The target was small ribosomal subunit protein uS11 from Phytoplasma mali: MFMIKKKKNKNKFKKNINLGIAHIHTTFNNTILTITDLQGNTITWSSAGSLGFKGSRKSTPFAAQIASSTAAKAALEHGMLKVEVFIKGPGAGREASIRSLQASGLEITSIRDVTTVPHNGCRPPKRPRG

The starting binder was a 124-residue nanobody: QVQLQESGGGLVQPGSSLRLSCAASGFDIEDVFIHWVRQAPGKGPEWVSSINTADGITNYATSVKGRFSISRDNPSKTLYLQMNSLRPEDSAVYYCARGRPGGYAGSVDAIDYRGQGTQVTVSS

This is the structural model for those sequences.
Amino acid sequence: MFMIKKKKNKNKFKKNINLGIAHIHTTFNNTILTITDLQGNTITWSSAGSLGFKGSRKSTPFAAQIASSTAAKAALEHGMLKVEVFIKGPGAGREASIRSLQASGLEITSIRDVTTVPHNGCRPPKRPRG
Amino acid sequence: QVQLQESGGGLVQPGSSLRLSCAASGFDIEDVFIHWVRQAPGKGPEWVSSINTADGITNYATSVKGRFSISRDNPSKTLYLQMNSLRPEDSAVYYCARGRPGGYAGSVDAIDYRGQGTQVTVSS
């Protein structure tokens, strides 16, 4: 397991990733950060839930700050310098996420709100309960 | 007590389909990043696919994009990899692995647990 650390060049996109996309997704009770290259391949991710926040705390500005800094730090460690921000969904974590990306050292080149009005995208509208 | 157990591998002909399963226990799968990784004999591990179970967003390696599909079933705590149009170069031991937040998605840094693996052999 540890023998394969720093294997980003083995089965991954081989270019340096100086510019990527930070996808900020606020959901019902979560803030989700996914940082991708320009082709949409995931570089790193974080979410308030995965960091241990529970219930309504997952959608707070503080949880968004921590989730965003976690993802930004990982992206910087793998050579990313700049991001375009694609932000989806309303909520208190929206601004905190953007500010936290900047504070962590990523340069934001643009911000786009990609929230769709009742979206019927490729993913299911609800998760299974369970 | 985190465990991941892969199953569903086998010997198939080129062009066939196969569905791998990954049974998860000891952790909550509703807000995790799950990877499928494969390793052919004498080669290093190769990232195949990932799913963010929090929002259902998926990603695929270029070599499998359009042929493989990752999914999950939260009530059964099970992840799946549907593999279509299988080729001999897809032969490998396939592992499912739990991602760590802030890890690099295509590397060991993104993985804190993996299963025992299931063998897939595609031979003409």

The site centered on target strands carrying H25, N30, I32 and I43 to S47, bordered by loop residue T42 and helical residues including G49, S50, K58 and H78. The nanobody's CDR3 ran along target I43 to W45, CDR1 lay near target N30 and G49, and CDR2 faced target H25 and I32. Numbering is sequential along each chain and follows no antibody scheme. All structures and effects described here were computed by prediction, and none was measured.

The first variant was D55L+Y104I. In CDR2, D55 had hydrogen bonded to target H25 and rested against I32, while Y104 in CDR3 had touched target I43 and H78. The predicted effect was strongly positive, and this variant became the reference. L55 lay against target H25 and I32, and I104 against target H78. The binder shifted, bringing its D28 and D31 into salt bridges with target K58 and rearranging the hydrogen bonds of D31. Leucine plausibly spared the cost of burying a charge beside a nonpolar side chain, although this comparison could not divide the credit between the mutations.

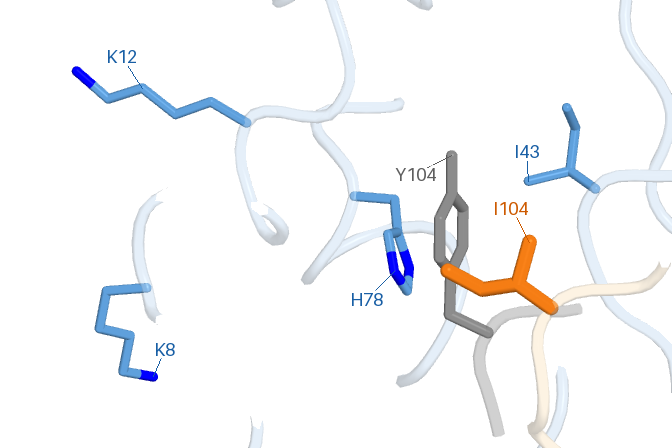
Y104I is shown with the old side chain in gray, the new one in orange, and target K8, K12, I43 and H78 in blue. Throughout, dashed lines are the polar contacts of just the one model drawn; some don't hold up in repeat predictions, and the text doesn't count them.

L55F+I104A changed the same positions, replacing the leucine on target H25 and I32 and the isoleucine on target H78. Its predicted effect was strongly negative. F55 kept the leucine's partners, but A104 only grazed target I43 and H78. Binder A105 lost its backbone hydrogen bond to target I43, although binder N59 gained one to target G40. Either the extra bulk in CDR2 or the reduced support for CDR3 could have contributed.

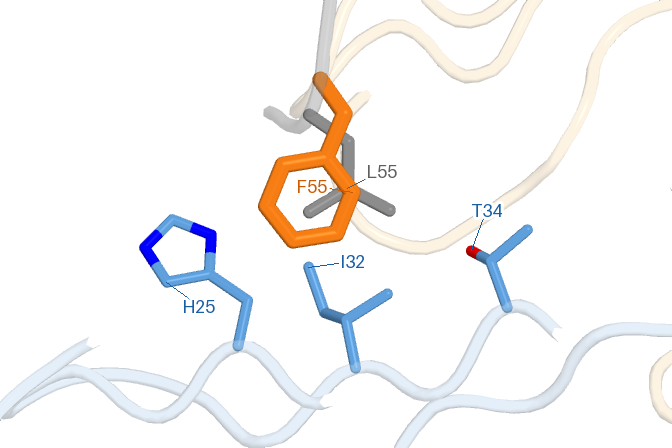
L55F is shown with target H25, I32 and T34.

I104Y alone returned tyrosine to the position touching target H78. The predicted effect was negative. Tyrosine also contacted that histidine, so the contacts did not explain the difference, but a compact aliphatic side chain apparently fitted better than the ring.

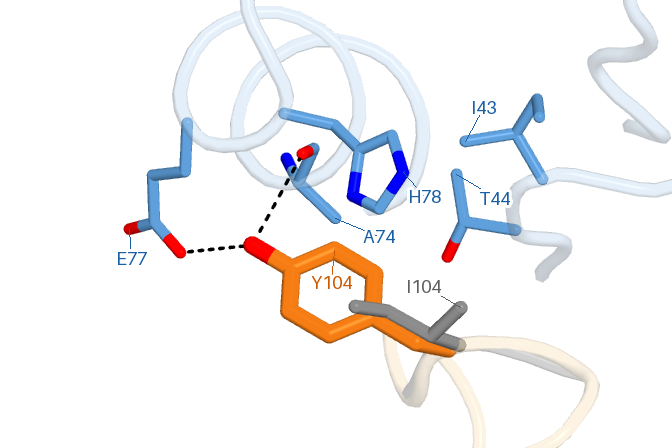
I104Y is shown with target I43, A74 and H78.

D31E lengthened a CDR1 residue that had hydrogen bonded to target N30, bonded through its backbone to S47, lain against G49 and paired with K58. This had a large negative predicted effect. E31 kept all of these except the bond to target N30, and binder D28 lost its salt bridge. With charge unchanged, the extra methylene probably misplaced the carboxylate.

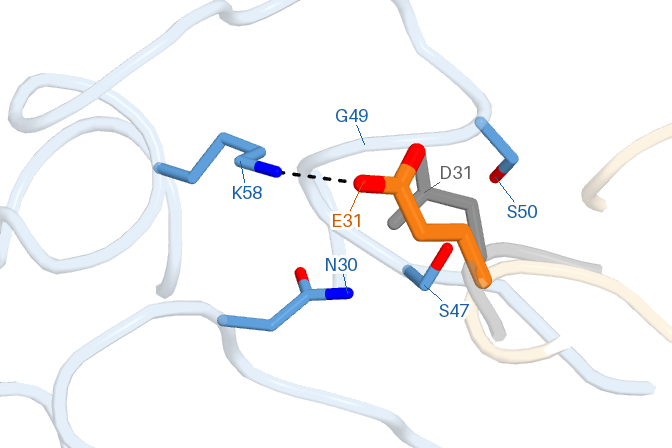
D31E is shown with target N30, S47, G49 and K58.

I104A+D109S shortened the side chain on target H78 and replaced a CDR3 aspartate that had only brushed target I4 and K6. The effect was predicted to be negative. S109 had no stable contact, A104 scarcely reached the target, and the backbone bond between binder A105 and target I43 disappeared again. That shared loss suggested that a larger side chain at 104 helped hold CDR3 against the strand.

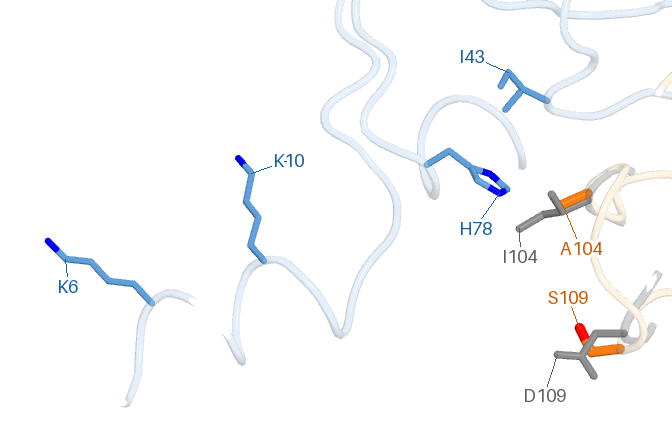
I104A+D109S is shown with target K6, K10, I43 and H78.

L55F was next made alone, at the position resting on target H25 and I32. A strongly negative predicted effect followed. Phenylalanine touched both residues, so the likely problem was shape, with a rigid ring fitting less well than leucine. This mutation could have accounted for much of the loss in L55F+I104A.

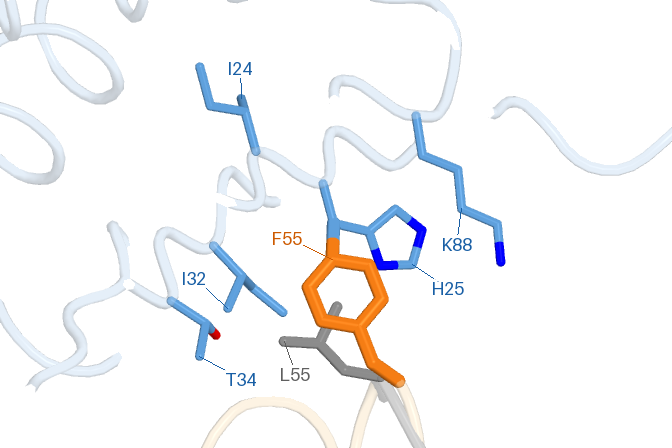
L55F is shown with target I24, H25, I32, T34 and K88.

D31S removed the charge from the residue that linked target N30, S47, G49 and K58. The predicted effect was about neutral, and the reference kept its aspartate. Serine gave up the salt bridge but preserved the other contacts. Taken with D31E, this implied that the hydrogen bond to target N30 mattered more here than charge.

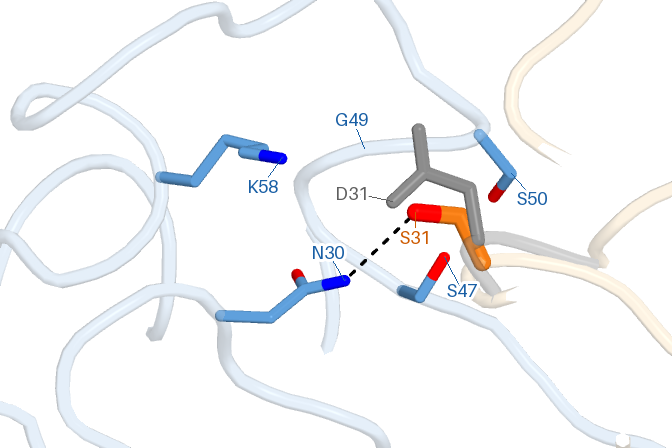
D31S is shown with target N30, S47, G49 and K58.

N52R+A105G altered a CDR2 asparagine at the fringe of target I32 and a CDR3 alanine that had touched target T42 and shared a backbone bond with I43. The predicted effect was strongly negative, and the binder could no longer be placed reliably. Arginine may have crowded the interface, or glycine may have loosened the loop, but neither was tested alone.

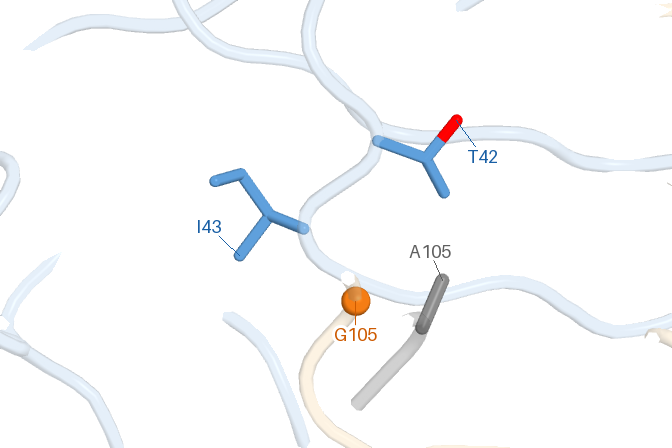
A105G is shown with target T42 and I43.

D31T put threonine in place of the aspartate bonded to target N30, S47 and K58. Its predicted effect was large and negative. T31 retained the backbone bond to target S47 and the contact with G49, but lost both N30 and K58. Since serine was tolerated, threonine's added methyl group may have kept its hydroxyl from facing target N30.

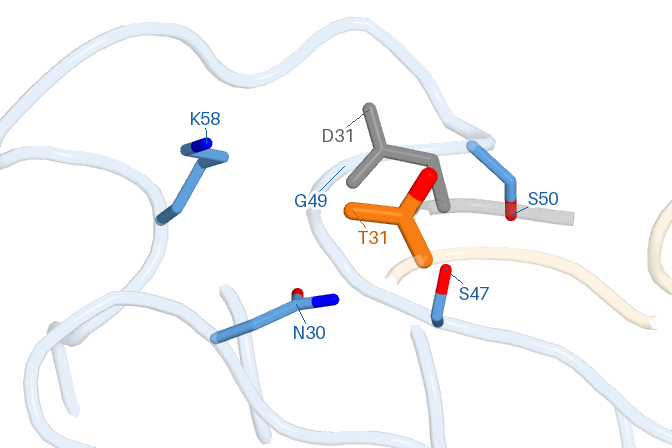
D31T is shown with target N30, S47, G49 and K58.

P101I+G103V changed the middle of CDR3, where proline had nestled among target W45, S46, S50 and L51 and the glycine backbone had bonded to target T44. The pair had a strongly negative predicted effect and gave no trustworthy binding orientation. Proline restricts a backbone and glycine permits unusual turns, so the branched replacements may have distorted the loop.

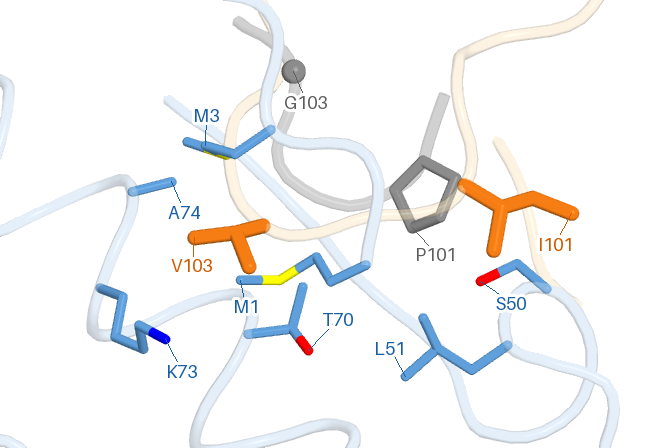
P101I+G103V is laid onto the earlier design's pose, with target S50, L51, T70, K73 and A74.

A54T enlarged a CDR2 residue in light contact with target H25 and I32. Here the predicted effect was strongly negative. T54 merely brushed target N30, and the binder moved. New contacts formed, including binder F33 with target I32, but CDR1 lost its links from D28 to target K58, D31 to target S47 and V32 to target W45. There was probably too little room for threonine in the original orientation.

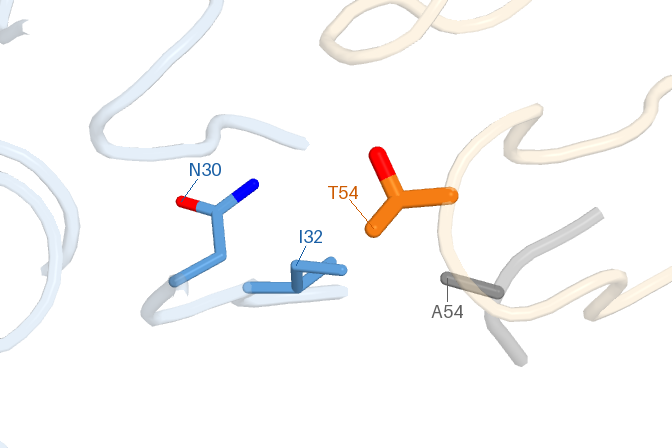
A54T is shown with target N30 and I32.

E30S shortened a CDR1 glutamate that had only skimmed target N30 and I32. The predicted effect was negative by a wide margin. Serine made no lasting contact, the binder shifted, and both salt bridges to target K58 vanished along with the backbone bond to target S47. The glutamate's own contacts did not explain this, but it may have supported the loop's shape or its attraction to the lysine.

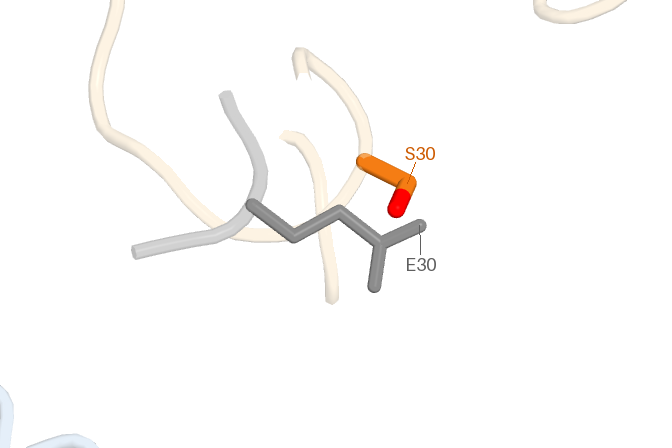
E30S is shown with no target residue close enough to be drawn.

I57Q+R100H replaced a CDR2 isoleucine lying on target T34 and a CDR3 arginine at the edge of target W45. Together they had a strongly negative predicted effect. Q57 and H100 made only glancing contact with those partners, and CDR1 lost the same links as with A54T. Weaker nonpolar contact at 57 was one possible cause, though the mutations were not separated.

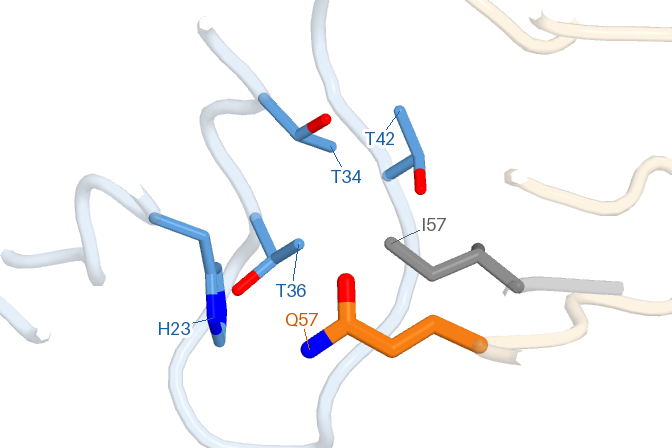
I57Q is shown with target H23, T34, T36 and T42.

V32F enlarged a CDR1 valine that had leaned on target W45. The predicted effect was positive, and the variant became the reference. F32 kept the tryptophan contact and also reached target S50, suggesting that the ring covered surface that valine had left open.

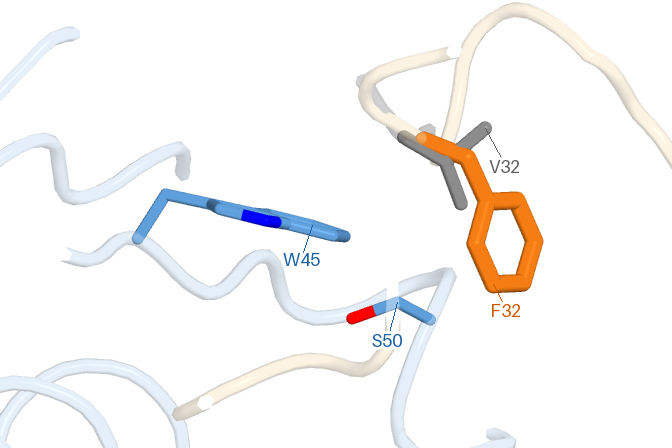
V32F is shown with target W45 and S50.

D28W+I104Y replaced the CDR1 aspartate paired with target K58 and the isoleucine that now touched target A74 and H78. Relative to the new reference, the predicted effect was negative. W28 hardly met the lysine, Y104 lay on target I43 and H78, and binder A105 no longer packed against target I43. Because I104Y had been unfavorable alone, the cost of losing the salt bridge remained uncertain.

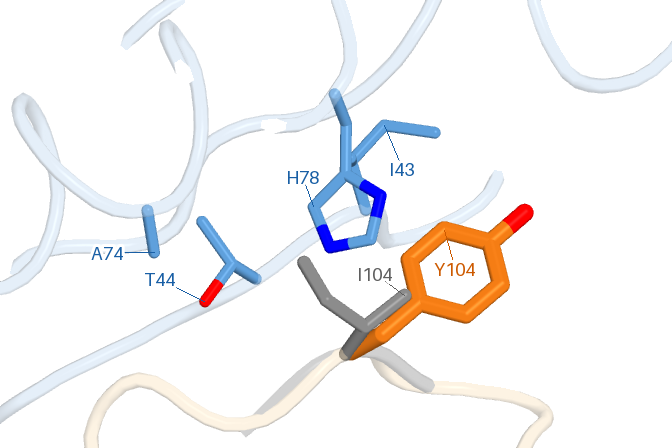
I104Y is shown with target I43, T44, A74 and H78.

G102W put tryptophan in place of a CDR3 glycine that had shared a backbone hydrogen bond with target W45. The predicted effect was strongly negative, and no dependable arrangement of the complex emerged. With the two backbones so close, there was probably no space for a large ring.

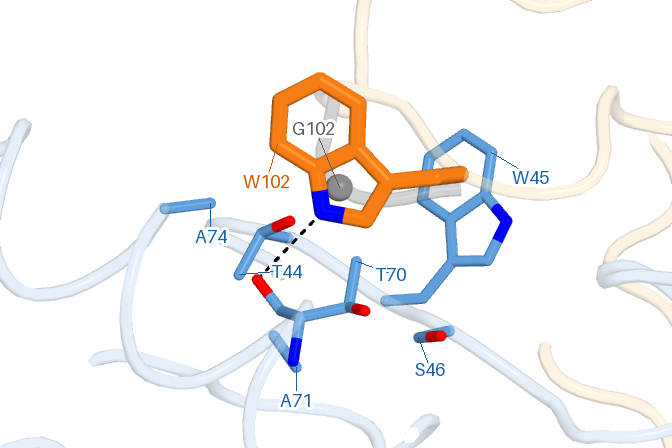
G102W is shown with target T44, W45, S46, T70, A71 and A74.

F32Y+F33N changed neighboring CDR1 rings, the first on target W45 and S50 and the second on target T34, T42 and W45. The predicted effect was roughly neutral, so the reference stood. The binder shifted, with Y32 keeping both partners and N33 retaining only target W45. The wider reach of F33 may have been dispensable, or the mutations may have offset each other.

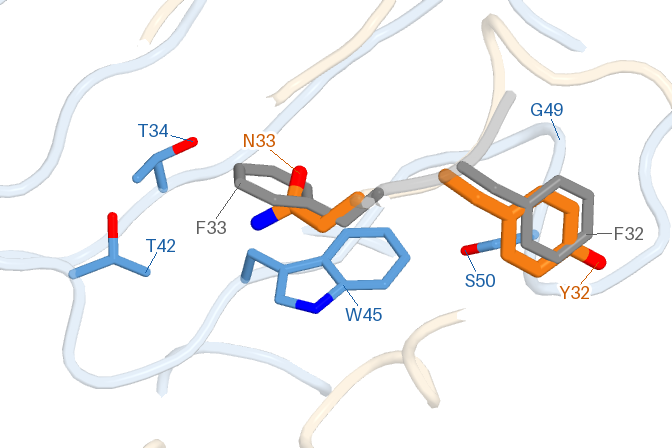
F32Y+F33N is shown with target T34, T42, W45, G49 and S50.

The best design overall carried V32F+D55L+Y104I, with a confidently modelled interface and a strongly positive predicted effect relative to the start: QVQLQESGGGLVQPGSSLRLSCAASGFDIEDFFIHWVRQAPGKGPEWVSSINTALGITNYATSVKGRFSISRDNPSKTLYLQMNSLRPEDSAVYYCARGRPGGIAGSVDAIDYRGQGTQVTVSS

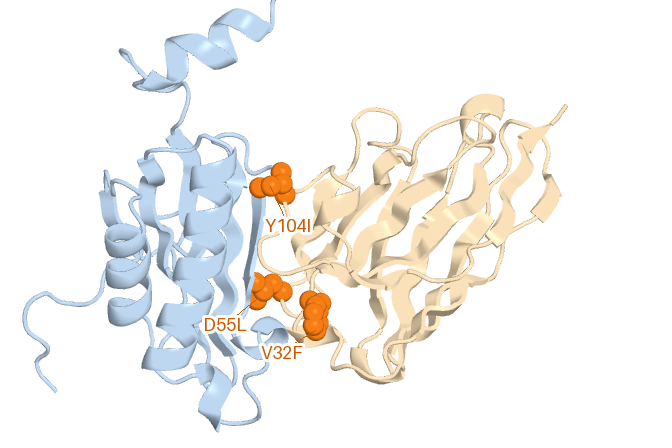
The final complex is shown with the target in pale blue, the binder in pale orange, and the side chains changed by V32F+D55L+Y104I as orange spheres.

Against this target, the predictions favored a CDR3 whose backbone bonded along target I43 to W45, with proline at binder position 101, glycines at 102 and 103, and alanine at 105. Around it, they favored nonpolar side chains of fitting size: leucine at 55 on target H25 and I32, isoleucine at 104 on target A74 and H78, and an aromatic ring at 32 on target W45 and S50. Binder position 31 suited aspartate or serine, each able to hydrogen bond to target N30, within an acidic CDR1 facing target K58. The predictions argued against rings at binder positions 55 and 104, added bulk at 54 and 102, glutamate or threonine at 31, and trading the glutamate at 30 for serine.